# Nanobody substitutions against nicotinamide-nucleotide adenylyltransferase

The target is nicotinamide-nucleotide adenylyltransferase, an enzyme of NAD biosynthesis. The site is a group of helices and adjoining loops with both nonpolar and charged side chains.

Target sequence: MMRAFYIGRFQPYHFGHHAVITRIAEEVDELVIGIGSAQKSHEATDPFTAGERVLMLYNALENLPVRHYVLPIEDVRYNSIWVHHVASRTPRFDVVYSNNPLVIQLFREAGFCVKESPLYVRERYSGTEIRRRMIAGEKWEHLVPKPVAETIKDIDGITRLRNVSASDSNFSL

Starting nanobody: QVQLVESGGALVQPGGSLRLSCAASGFGFSIVLKRWYRQAPGKEREWVAGMDGINGDTSYEDSVKGRFTISRDDARNTVYLQMNSLKPEDTAVYYCNVLTLGEYWGQGTQVTVSS

Numbering is sequential along each chain and follows no antibody scheme. All structures and outcomes are computed from modelled interfaces rather than measured.

In the starting complex, the binder's Leu33 and Leu99 rest on target Phe15. In CDR2, Asp52 hydrogen-bonds to target His18, and Ile54 lies against His18, Thr22 and Leu64. Binder Glu61 and Glu103 form salt bridges with target Lys139 and Arg124. Each candidate modifies the running best, initially this design, and substitutions always refer to the binder.

## Gly28→Asn, Leu33→Phe, Leu101→Ile

With Gly28→Asn, Leu33→Phe and Leu101→Ile, the candidate scores below the starting design and is dropped. In CDR1, position 28 still only grazes target Glu26, and Phe33 keeps the contact with Phe15. Ile101 in CDR3 retains target Arg23 and adds Pro118. These contacts do not explain the decline.

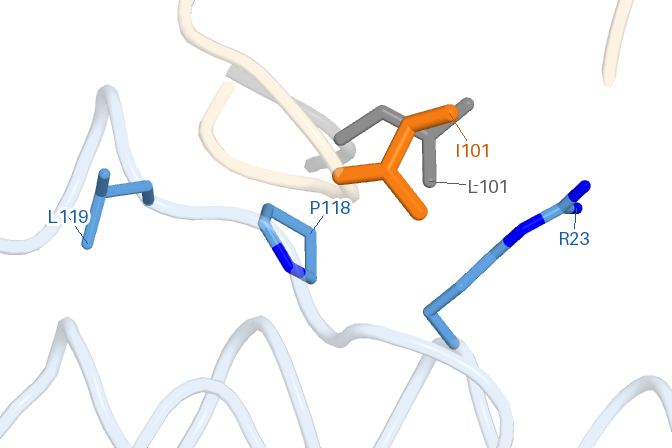
Leu101→Ile beside target Arg23, Pro118 and Leu119, with the old side chain gray, the new one orange and target residues blue. Dashes in these pictures mark polar contacts in a single prediction; the discussion ignores those that don't recur across predictions.

## Ile54→Ser

Ile54→Ser scores about level with the starting design, which stays. Serine trades broad packing on target His18, Thr22, Leu61, Asn63 and Leu64 for a hydrogen bond to His18. Binder Asp52 and Asn55 lose their hydrogen bonds, while Val32 settles against target His18, Ala19 and Thr22, which may compensate.

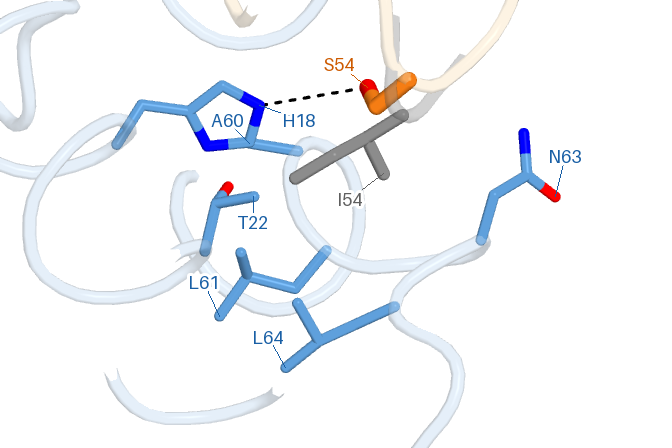
Ile54→Ser with target His18, Thr22, Leu61, Asn63 and Leu64.

## Phe29→Arg

Phe29→Arg scores above the starting design and becomes the running best. This CDR1 phenylalanine has no steady target contact, and arginine only brushes Glu26. However, the backbone of binder Ser30 now hydrogen-bonds to Glu26 and Val32 meets target His18 and Ala19, while Ile31 leaves Thr22 and Leu99 leaves Ala19. The gain plausibly reflects a reseated loop, perhaps helped by positive charge near the glutamate.

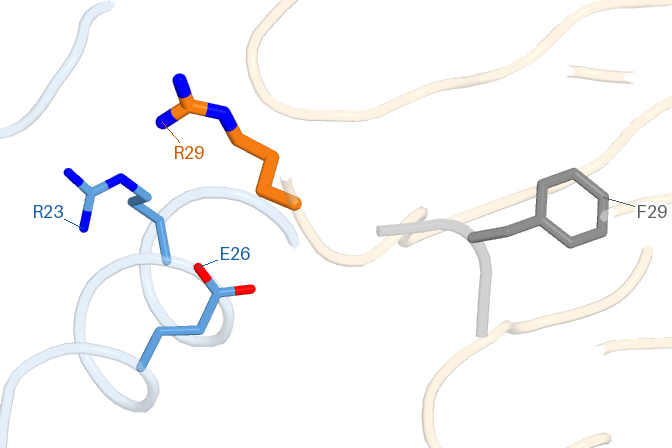
Phe29→Arg near target Arg23 and Glu26, with the old binder superposed on the new pose.

## Ser30→Ala, Leu99→Lys

Pairing Ser30→Ala with Leu99→Lys scores far below the running best, with no reliable pose. Alanine removes a hydroxyl that bonds to target Glu26. Lysine puts a charge where CDR3 leucine packs against target Phe15 and Tyr125, probably the costlier change, though the two are not separated.

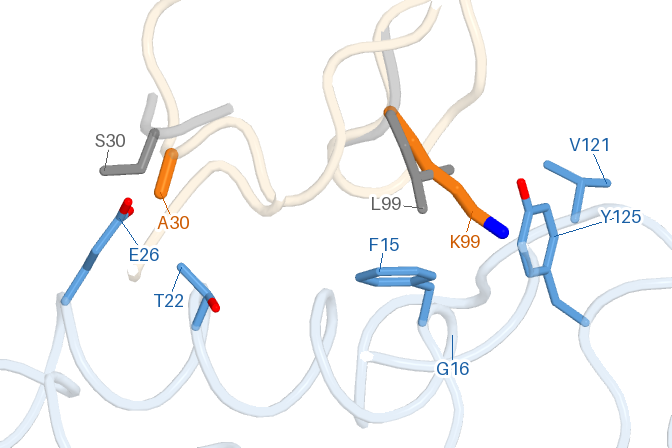
Leu99→Lys and Ser30→Ala overlaid on the earlier pose, with target Phe15, Glu26 and Tyr125.

## Val32→Phe, Asp52→Leu, Asn55→Tyr

The combination of Val32→Phe, Asp52→Leu and Asn55→Tyr falls far below the running best and cannot be placed with confidence. Leucine cannot make aspartate's hydrogen bond to target His18. The rings may also crowd the helix face under Val32 and the space by target Ala60, Asn63 and Pro147, which Asn55 skims.

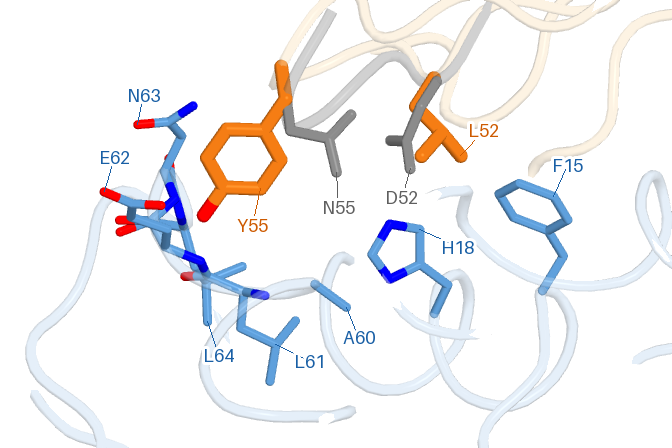
Asn55→Tyr and Asp52→Leu overlaid on the earlier pose, with target His18, Ala60 and Asn63.

## Asp52→Arg, Leu101→Ile, Glu103→Leu

Asp52→Arg, Leu101→Ile and Glu103→Leu together score far below the running best, leaving the pose uncertain. The candidate reverses the charge beside target His18 and reshapes the side chain lying on Ala19, Val20, Arg23 and Pro118. It also removes the acid that, in the running best, pairs with target Arg122. Any of these could contribute.

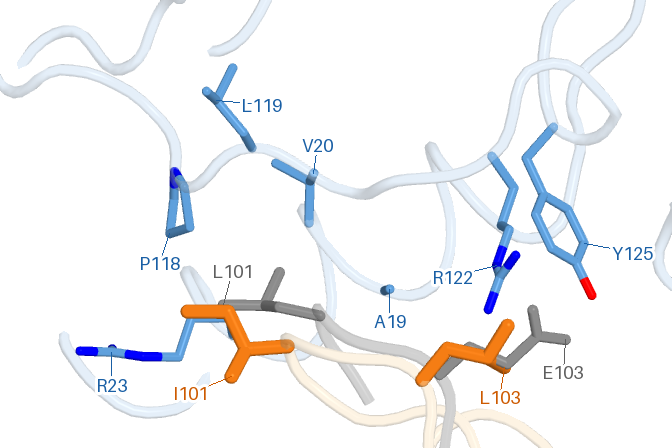
Leu101→Ile and Glu103→Leu overlaid on the earlier pose, with target Ala19, Arg23, Pro118 and Arg122.

## Ser30→Tyr, Ile54→Phe

Introducing Ser30→Tyr and Ile54→Phe puts the score far below the running best. Tyr30 spreads over target Thr22, Ala25, Glu26 and Pro65, but Phe54 keeps only Thr22, giving up His18, Asn63 and Leu64. Hydrogen bonds from binder Asp52 to His18 and from Thr58 to Lys146 disappear, suggesting that the added bulk displaces CDR2.

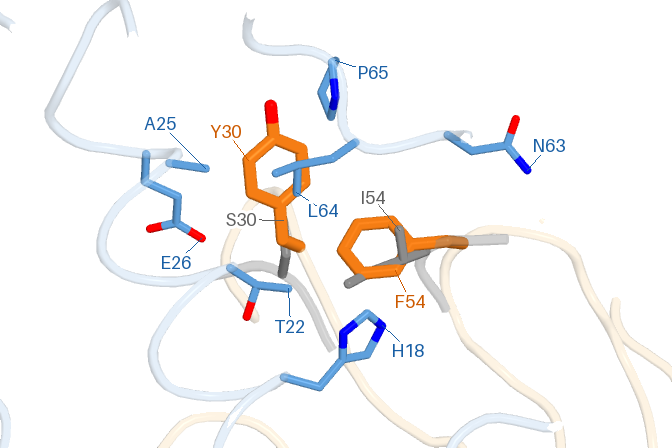
Ile54→Phe and Ser30→Tyr with target His18, Thr22, Glu26, Leu64 and Pro65.

## Asn55→Ala

Asn55→Ala leaves the score essentially unchanged and is not kept. Where asparagine makes only glancing contact, alanine nestles against target Ala60 and Pro147 and forms a main-chain hydrogen bond with Ala60. Binder Ile54 adds another with target Asn63. The amide side chain thus appears dispensable.

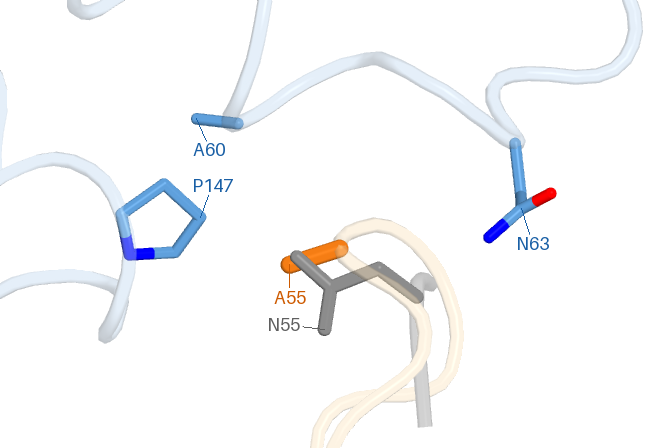
Asn55→Ala with target Ala60, Asn63 and Pro147.

## Arg29→Thr, Val32→Leu, Asn55→His

The candidate carrying Arg29→Thr, Val32→Leu and Asn55→His scores far below the running best. Thr29 stays at the fringe of target Glu26, now without a charge. Leu32 keeps His18 and Ala19 but loses Thr22, while His55 gains hydrogen bonds to Asn63 and the Ala60 backbone. These modest shifts do not account for so large a drop.

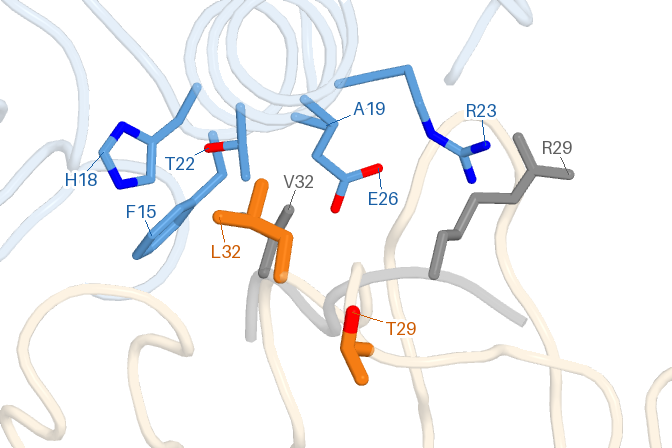
Val32→Leu and Arg29→Thr with target His18, Ala19, Thr22 and Glu26.

## Ser30→Ala, Thr100→Tyr, Leu101→Gln

With Ser30→Ala, Thr100→Tyr and Leu101→Gln, the score roughly matches the running best, which stands. Ala30 preserves the backbone bond to target Glu26, and Tyr100, like threonine, hardly reaches the target. Gln101 retains only Arg23, but binder Leu99 picks up Ala19. The tolerance of Ala30 here points to Lys99 as the likelier cause of the earlier drop.

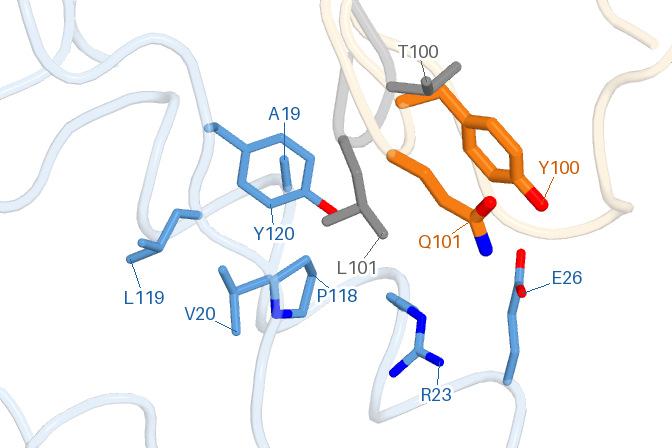
Leu101→Gln and Thr100→Tyr with target Ala19, Val20, Arg23, Glu26 and Pro118.

## Val32→Asn, Asp52→Ser, Glu103→Ser

Val32→Asn, Asp52→Ser and Glu103→Ser send the score far below the running best, and no dependable pose emerges. A polar amide replaces the valine on target His18, Ala19 and Thr22, and short serines replace the acids engaging His18 and Arg122. Disturbing all three contacts at once is probably too costly.

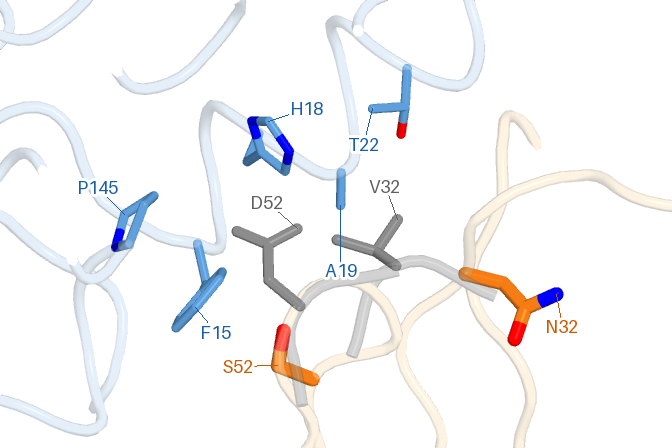
Val32→Asn and Asp52→Ser with target Phe15, His18, Ala19 and Thr22.

## Asp52→Tyr, Leu99→Lys

Combining Asp52→Tyr with Leu99→Lys scores far below the running best and yields no trustworthy placement. A large ring replaces the partner of target His18, and a charge again replaces the leucine on Phe15 and Tyr125. Every replacement of Asp52 so far accompanies a steep drop, though none is tested alone.

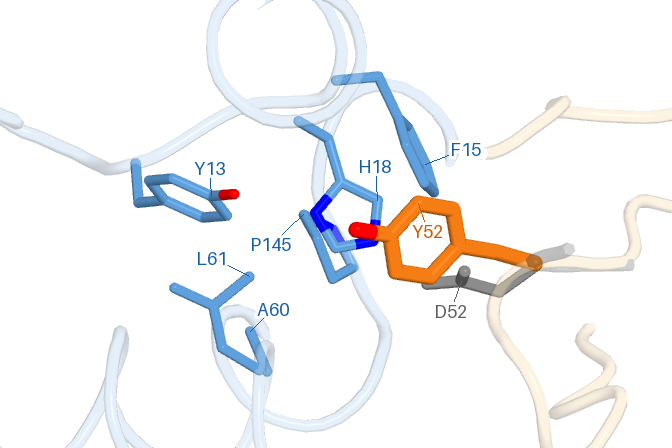
Asp52→Tyr overlaid on the earlier pose, with target Phe15, His18 and Pro145.

## Asp57→Thr, Leu99→Val, Glu103→Val

Together, Asp57→Thr, Leu99→Val and Glu103→Val score below the running best. Thr57 in CDR2 adds target Pro147 to its Lys146 contact. The shorter Val99 loses Phe15 and scarcely reaches Tyr125, and Val103 exchanges the Arg122 salt bridge for packing on Glu123. The CDR3 losses offer the likeliest explanation.

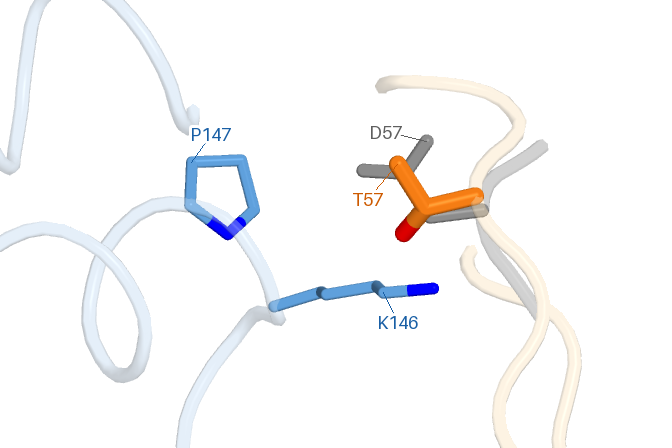
Asp57→Thr with target Lys146 and Pro147.

## Ile54→Val, Asp57→Asn, Thr58→Leu

The trio Ile54→Val, Asp57→Asn and Thr58→Leu scores above the running best and is carried forward. Val54 keeps target His18 and Leu64 while releasing Thr22 and Asn63. Asn57 still lies against Lys146, and Leu58 preserves the backbone bond to it. Binder Leu101 gains a main-chain hydrogen bond with target Tyr120, hinting at a subtle repositioning that cannot be assigned to one substitution.

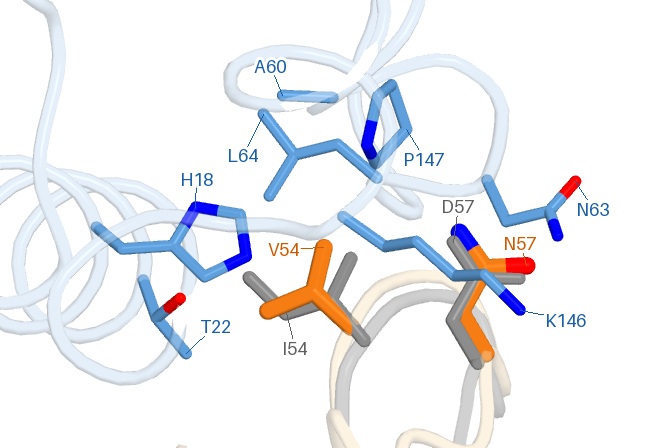
Ile54→Val and Asp57→Asn with target His18, Thr22, Leu64 and Lys146.

## Leu33→Gly, Asn57→Thr

With Leu33→Gly and Asn57→Thr, the candidate scores above the running best and replaces it. Glycine gives up the contact with target Phe15, while Thr57 covers both Lys146 and Pro147. Binder Asn55 also meets Pro147, and Leu101 shifts its main-chain bond from target Tyr120 to Val121. Closer packing on the proline may help, but Thr57 also appears in a lower-scoring candidate, and glycine may contribute by making room.

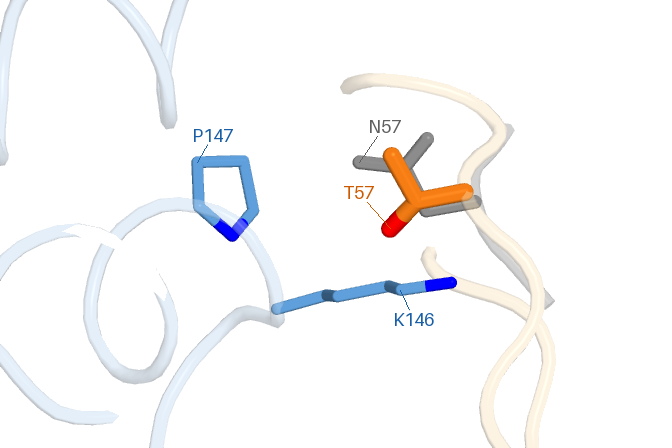
Asn57→Thr with target Lys146 and Pro147.

## The resulting design and its interface

The overall best carries Phe29→Arg, Leu33→Gly, Ile54→Val, Asp57→Thr and Thr58→Leu. It scores far above the starting design, with a confidently predicted interface.

Final nanobody: QVQLVESGGALVQPGGSLRLSCAASGFGRSIVGKRWYRQAPGKEREWVAGMDGVNGTLSYEDSVKGRFTISRDDARNTVYLQMNSLKPEDTAVYYCNVLTLGEYWGQGTQVTVSS

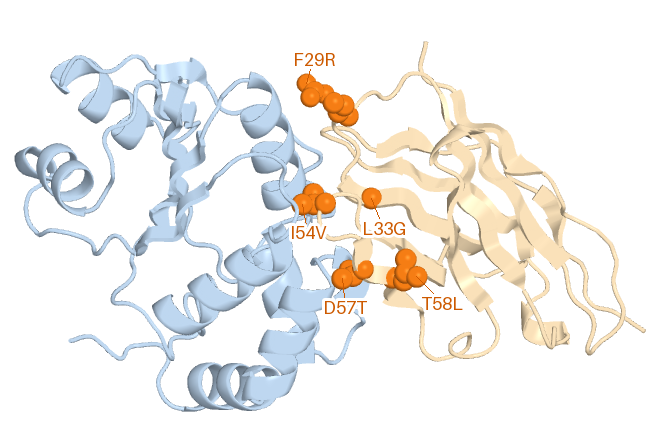
The final complex, with the target pale blue, the binder pale orange and side chains that differ from the start as orange spheres.

The predictions favor compact nonpolar side chains on the helix running from target Phe15 to Arg23: binder Val32 on His18, Ala19 and Thr22, Val54 between His18 and Leu64, and Leu99 on Phe15 and the nearby loop's Tyr125. Leu101 extends this packing, although glutamine is tolerated in one combination. The favored polar contacts are binder Asp52 with target His18, Glu61 with Lys139, and Glu103 with a loop arginine, Arg124 in the final model.

At the edges, binder positions 30 and 58 bond through their backbones to target Glu26 and Lys146, allowing some side-chain variety. Arginine is favored at 29, threonine fits at 57 beside Pro147, and 33 needs no side chain in the final design.

The predictions argue against larger side chains at 32, 54 and 55, lysine or valine at 99, and loss of the acids at 52 and 103. These cautions all rest on combined substitutions, so each is provisional.